# Designing a minibinder against an Actinomyces Lrp/AsnC regulator

A methionine on a strand, with a leucine-bearing helix nearby, marks the binding site on this target, an Lrp/AsnC family transcriptional regulator from Actinomyces (the sequence may be just one domain). Every structure and binding outcome here is computed, not measured.

Target sequence: MATREHAPDPDPIDTRIVRTMMADGRATLSVLAAATGLSVSAVQARLQRLEKRGVITGYRATVDWEAIDLPVSAFVAVILQDYSHQEQLPELLRNVDGVVSCYSIAGAPSYLLRVRTASLSALEDLINTIHRVAPVSTETTMVLRAYFEDEPPVAGD

Starting binder sequence: MNRIIFYAADPERGASIRIIADYVKEDGHYEFEIRVEVRGRSSDVLELAKEFKRELEELAKNSYGLFYKIAREAIDLLEELIRRLS

Predicted starting complex, target first:
């Protein structure tokens, strides 16, 4: 089926499992069973299905970026000067060390990157690398303080 | 033309400071122009500028190069703004 015009309604139990795991990726099957009213084995089966289907795409530690010596954060808007290479650019940018996210954004063919580096000097080096990869201009917006990042959405309790 | 932006805001008080540097590399030299956009009451802007300056000083620590020079100019502009509003 190629169309996505109608998605199945979310299962409330699966939704509760996902939200619990979003809040605590180390939540035990016992915690999930209590949250859903299911047996441990039933919750395990559901969790495995969510993982297999790609609803849960993975598990990673969240980190204090300063503690791992990557305190400099910025968003870099990449403005293409030449349309002819736009489809290749995300893969080229994936190979630039310090680029941790790449989004195609609305408007002219352009991308928004999240970057993390050790210093302003390293950020300048990263920007120079982007310029070597493709004929672009850049608009870098420095993040001076992150108050919170990637927190699960607040659900109506 | 390339750009780097430093931005601070206090939304509850409607205060903001935006420092925009446009730069280009030509013949082994960088040329840049820095603008400051300020919004808010002078007392709110004064307090925001003090915090913004501290944040930029931390960002510029142990750095060098063009972005460092731009950050130092931004810090100098904030010092002048603080002086004028004090």
């Amino acid at each position: 089926m190629a169309t996505r015009e109608h998605a199945p309604d979310p299962d409330p139990i699966d939704t509760r499992i996902v939200r619990t795991m979003m809040a605590d990726g180390r939540a035990t099957l016992s915690v999930l069973a209590a949250a859903t009213g299911l047996s441990v084995s039933a919750v395990q089966a559901r969790l495995q299905r969510l993982e297999k289907r790609g609803v849960i795409t993975g598990y990673r530690a969240t980190v204090d970026w300063e503690a791992i010596d990557l305190p400099v954060s910025a968003f870099v808007a990449v403005i293409l000067q030449d349309y002819s290479h736009q489809e290749q650019l995300p893969e080229l940018l994936r190979n630039v060390d310090g680029v941790v996210s790449c989004y195609s954004i609305a408007g002219a063919p352009s991308y928004l990157l999240r970057v993390r580096t050790a210093s302003l000097s390293a950020l300048e080096d990263l920007i120079n690398t982007i310029h070597r990869v493709a004929p672009v201009s850049t608009e870098t917006t420095m993040v001076l303080r992150a108050y919170f990042e990637d927190e699960p959405p607040v659900a109506g309790d | 033309m390339n750009r780097i932006i430093f931005y601070a805001a206090d939304p509850e008080r409607g205060a903001s400071i935006r420092i925009i540097a446009d730069y280009v590399k030509e013949d082994g030299h960088y040329e840049f122009e820095i603008r400051v956009e300020v919004r808010g009451r002078s007392s709110d802007v004064l307090e925001l500028a003090k915090e913004f300056k501290r944040e930029l000083e931390e960002l510029a620590k142990n750095s060098y190069g063009l972005f460092y020079k731009i950050a130092r100019e931004a810090i100098d502009l904030l010092e002048e703004l603080i002086r004028r509003l004090s």

In the starting model, the binder's first strand pairs with the target strand through backbone hydrogen bonds to T138, T140 and M142, the methionine above. Its first helix runs past target L144 and R145, and its F67 rests against the target helix carrying L120, L123, E124 and I127.

All mutations are in the binder, which has 86 residues, so any higher number belongs to the target. Each variant is built on the running best and compared with it.

1. Does I4L/Y7V leave predicted binding unchanged? On the binder's first strand, I4 packs against target T140 and M142, while Y7 grazes L144. No, predicted binding goes up, and both mutations are carried forward. L4 and V7 touch the same residues as before. Leucine may fit this patch better, but the contacts neither explain the gain nor show which mutation supplies it.

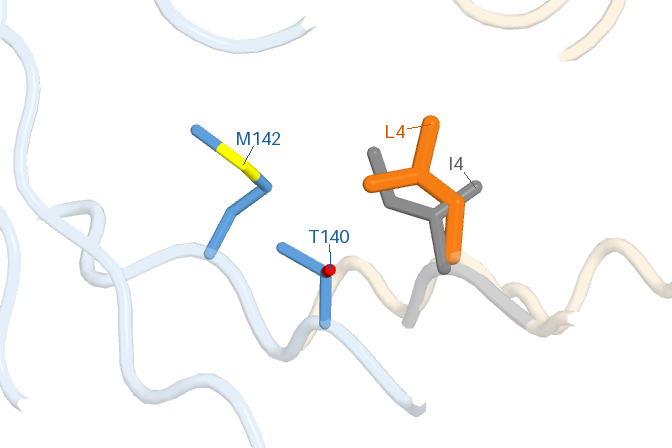
I4L beside target T140 and M142, with the old side chain gray, the new one orange and target residues blue, as in all close-ups. Dashes in these pictures mark polar contacts in a single prediction; the description keeps to bonds found in a majority of the models.

2. Claim: R3D/L66V and the running best bind about equally in the model. True or false? R3 forms a salt bridge with target E139, and the backbone of L66, in the second helix, hydrogen-bonds to E124. False; the variant is predicted to bind worse and is dropped. The backbone bonds survive, but D3 puts a negative charge beside E139. Repulsion is a likely cause, though V66 may contribute.

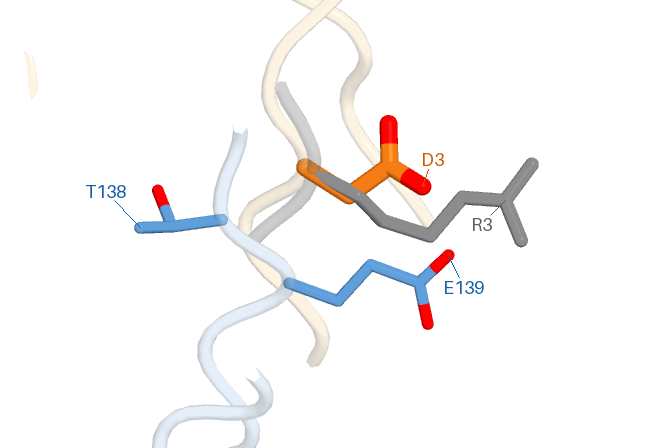
R3D beside target T138 and E139.

3. Is K25V/L56M/G65D expected to hold the target more firmly than the running best? K25 on the second strand, L56 in the first helix and G65 in a loop only brush target N128, L144 and E124, respectively. No, much less firmly, so it is discarded. The model cannot place this binder reliably, leaving no contacts to interpret. D65 might repel E124 or strain a turn that needs glycine, but that is conjecture.

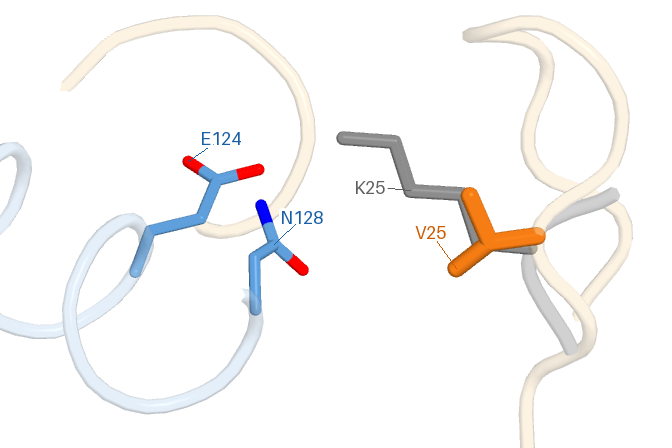
K25V with target E124 and N128.

4. Can I order I5V/L56T without expecting to lose binding? I5 lies against target E139 and T141 and pairs its backbone with T140 and M142; L56 skims L144. Yes, predicted binding holds steady, and the running best stays. V5 keeps the same contacts, as suits another strand-friendly, branched residue. T56 has no lasting target contact, and the R3 salt bridge disappears without an evident net cost.

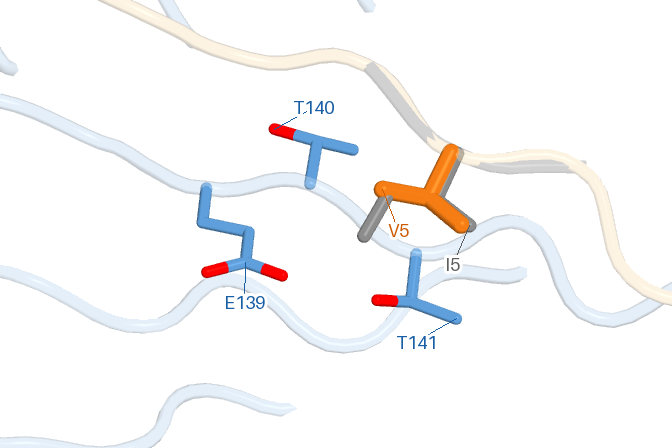
I5V beside target E139, T140 and T141.

5. Does E55P/L66F leave predicted binding unchanged? E55, in the first helix, forms a salt bridge with target R145, and L66 bonds to E124 through its backbone. Yes, about unchanged, and neither mutation is kept. F66 retains the backbone bond, but both E55 and E51 lose their bridges to R145. New hydrogen bonds from binder S63 to target S121 may compensate, even though proline usually disturbs a helix.

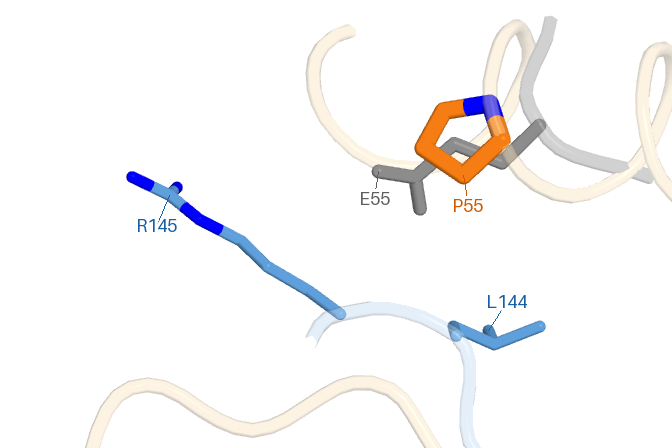
E55P beside target L144 and R145.

6. Claim: N2D/R3S/L56V and the running best bind about equally in the model. True or false? N2 hydrogen-bonds to the backbone of target T138, R3 bridges to E139, and L56 lightly touches L144. False; the variant is predicted to bind better and becomes the running best. D2 keeps its backbone partner, adds hydrogen bonds to H131 and T138, and packs against S137 and T138. S3 preserves the strand pairing without a salt bridge, and V56 makes no steady contact. The richer bonding at position 2 plausibly helps, though no variant isolates it.

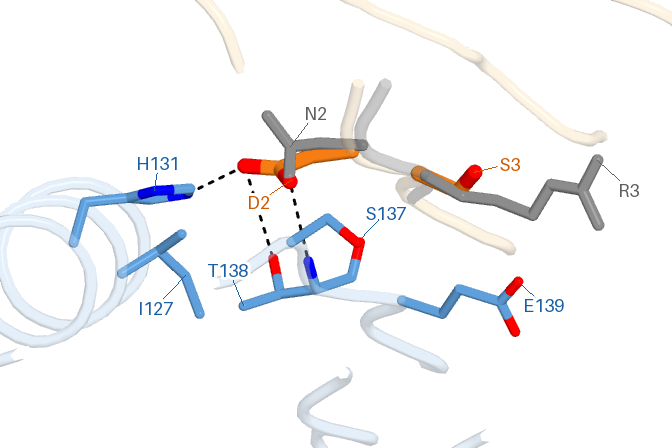
N2D and R3S with target I127, H131, S137, T138 and E139.

7. I'm curious: does L4T/V7I/E55F give a firmer predicted hold than the running best? L4 packs against target T140 and M142, V7 grazes L144, and E55 touches L144 while bridging to R145. No, a far weaker one, and the variant is set aside. I7 reaches T141 and F55 meets V143 and L144, but T4 retains only a glancing contact with T140. Binder L59 also leaves M142, and S63 and F67 each lose a hydrogen bond. Since the earlier E55P variant tolerated losing the bridge, poorer hydrophobic cover of M142 seems the likelier cause.

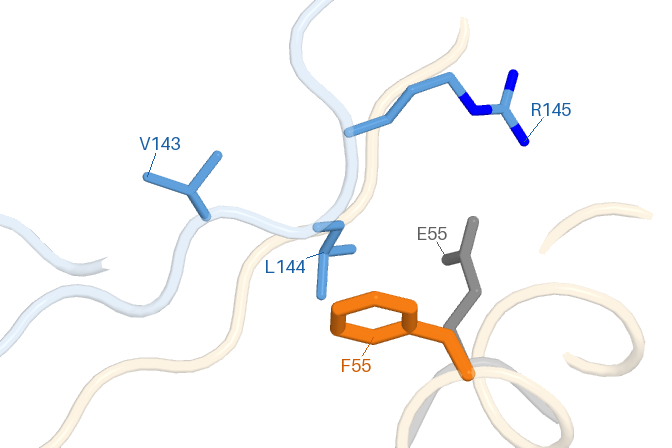
E55F beside target V143, L144 and R145.

8. Can I order M1R/D2E/L66I without expecting to lose binding? The terminal M1 brushes target S137 and T138, D2 hydrogen-bonds to H131 and T138, and the L66 backbone bonds to E124. No, predicted binding drops sharply, so the running best stands. R1 still brushes S137. E2 and I66 keep their bonds and add packing against H131 and E124, respectively, while binder S63 loses its bond to the L120 backbone. These small shifts do not explain so large a drop.

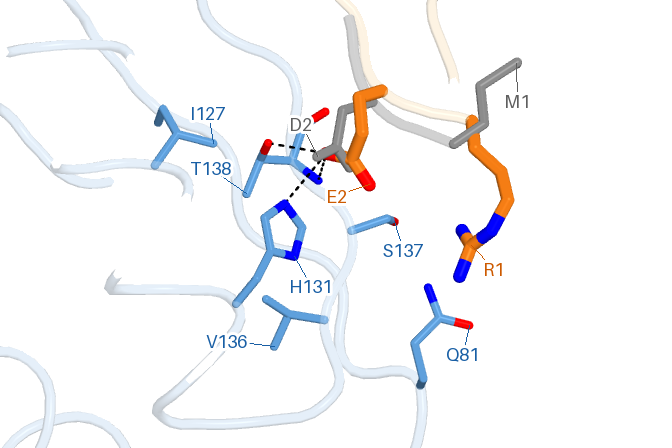
D2E and M1R with target Q81, I127, H131, V136, S137 and T138.

9. Does E51F/F52M leave predicted binding unchanged? In the first helix, E51 forms a salt bridge with target R145, and F52 packs against L144. No, predicted binding goes up, and both mutations join the running best. F51 now lies against R145, M52 only grazes L144, and binder L59 regains a contact with target V72. An aromatic ring can pack well against arginine and may outdo an exposed salt bridge, although M52 could share the credit.

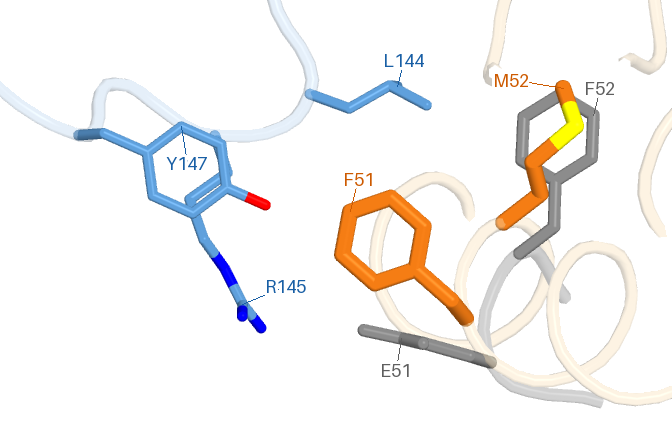
E51F and F52M with target L144, R145 and Y147.

10. Claim: S3D/L59F and the running best bind about equally in the model. True or false? S3 sits against target E139, while L59, in the first helix, nestles among target V72, L120 and M142. False; the variant is predicted to bind worse and is not kept. F59 trades V72 for L144, perhaps because the ring fits differently. D3 again places like charges together, and its presence in two weaker variants suggests that E139 disfavors an acidic neighbor.

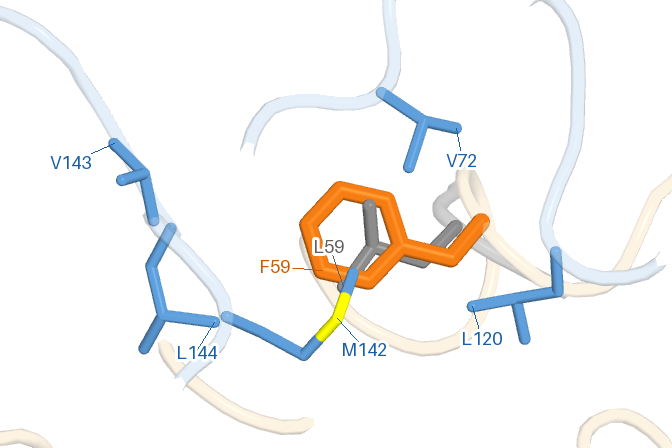
L59F among target V72, L120, M142, V143 and L144.

11. Would F51I/L66K/Y68V grip more firmly than the running best in the model? F51 lies against target R145, the L66 backbone bonds to E124, and Y68 in the second helix skims L120. No, less firmly, and it is dropped. I51 makes no steady contact, consistent with a ring being useful there. K66 keeps the backbone bond but forms no salt bridge with E124. V68 packs against L120 while binder L59 loses that contact, so the cost may be shared.

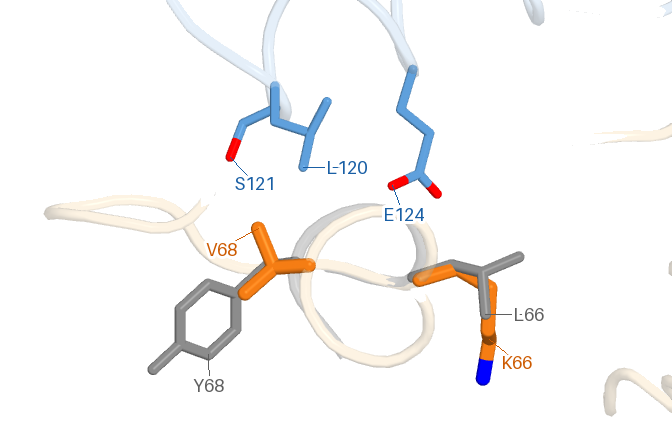
L66K and Y68V with target L120, S121 and E124.

12. Can I order I5L/F6I/F67M without expecting to lose binding? I5 pairs with the target strand, its neighbor F6 packs against M142, and F67 covers L120, L123, E124 and I127. No, predicted binding falls, and the running best remains. L5 adds packing with E139 and T141, and I6 with L144, but M67 and binder L59 both lose L120. Uncovering that leucine may outweigh the gains. Binder D2 and S3 also lose some packing, and binder E58 approaches the like-charged target E66.

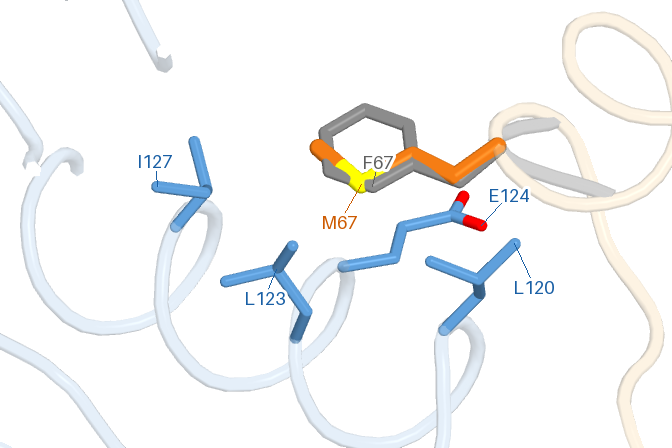
F67M beside target L120, L123, E124 and I127.

13. Does S3A/I5Q/A60S leave predicted binding unchanged? S3 and I5 pair with the target strand, S3 also touches E139, and A60 in the first helix brushes L120. Yes, about unchanged, so nothing is carried forward. A3 and S60 keep their predecessors' contacts. Q5 adds packing and a hydrogen bond with T141, while binder L59 loses L120. Positions 3 and 5 probably tolerate these changes because their pairing uses backbone atoms.

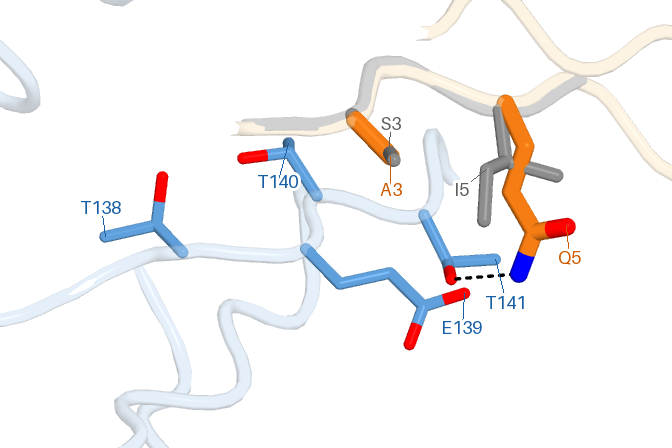
I5Q and S3A along target T138, E139, T140 and T141.

14. Claim: F6W/Y23D/L66F and the running best bind about equally in the model. True or false? F6 packs against target M142, Y23 on the second strand grazes I127 and T138, and the L66 backbone bonds to E124. False; predicted binding is far worse, and the variant is discarded. W6 reaches both M142 and L144, but binder L59 loses M142. D23 has no lasting contact, D2 shifts its packing to H131, and binder E58 nears target E66. F66 keeps its bond and was tolerated earlier, so crowding by tryptophan or a destabilizing aspartate in the sheet is more suspect.

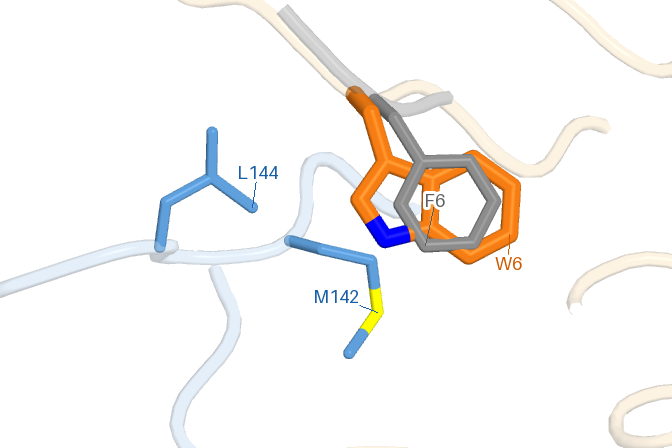
F6W beside target M142 and L144.

15. Is S3R/D44E expected to hold the target more firmly than the running best? S3 rests against target E139, while D44 in the first helix has no steady target contact. No, about as firmly, and the running best stays. R3 restores the salt bridge with E139, and E44 stays out of contact. Binder I5 gains packing with E139 as D2 loses S137. The bridge seems to add little, perhaps because water competes for the charges.

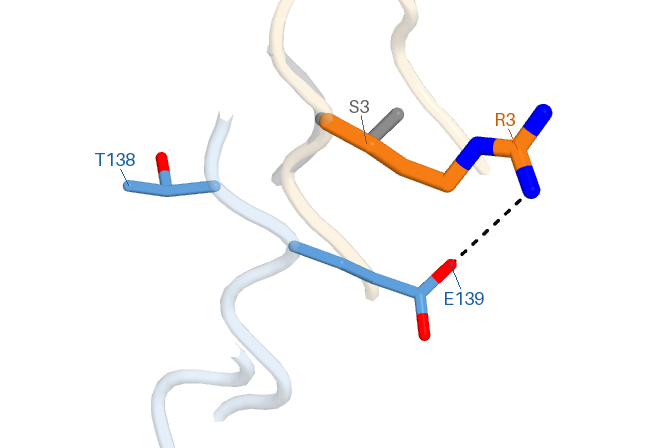
S3R beside target T138 and E139.

The best design overall is variant 9, which carries N2D/R3S/I4L/Y7V/E51F/F52M/L56V. It is predicted to bind far better than the starting design, with a confidently modeled interface.

Final binder sequence: MDSLIFVAADPERGASIRIIADYVKEDGHYEFEIRVEVRGRSSDVLELAKFMKREVEELAKNSYGLFYKIAREAIDLLEELIRRLS

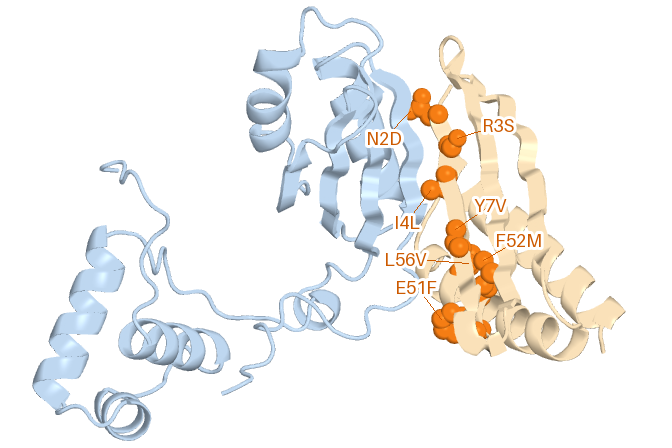
The final complex, with the target pale blue, the binder pale orange and side chains that differ from the start as orange spheres.

What does this target want from a binder? Mutations came in groups, so preferences at single positions are inferences. The predictions favor a strand whose positions 3 and 5 pair with the backbone of target T138, T140 and M142. Position 3 accepts serine, alanine or arginine, and position 5 isoleucine, valine or glutamine. Aspartate at position 2 suits target H131 and T138.

They also favor close hydrophobic packing: binder L4, F6 and L59 around target M142, with L59 and F67 covering L120. An aromatic ring at position 51 suits target R145. Hydrogen bonds from binder Y30, S63, Y64 and L66 to the target's L120, S121 and E124 complete the modeled interface.

The predictions argue against an acid facing target E139, a small polar residue at binder position 4, and changes that pull side chains away from target M142 or leave L120 poorly covered. Extra salt bridges appear optional, and even residues that hardly touch the target should be changed with care.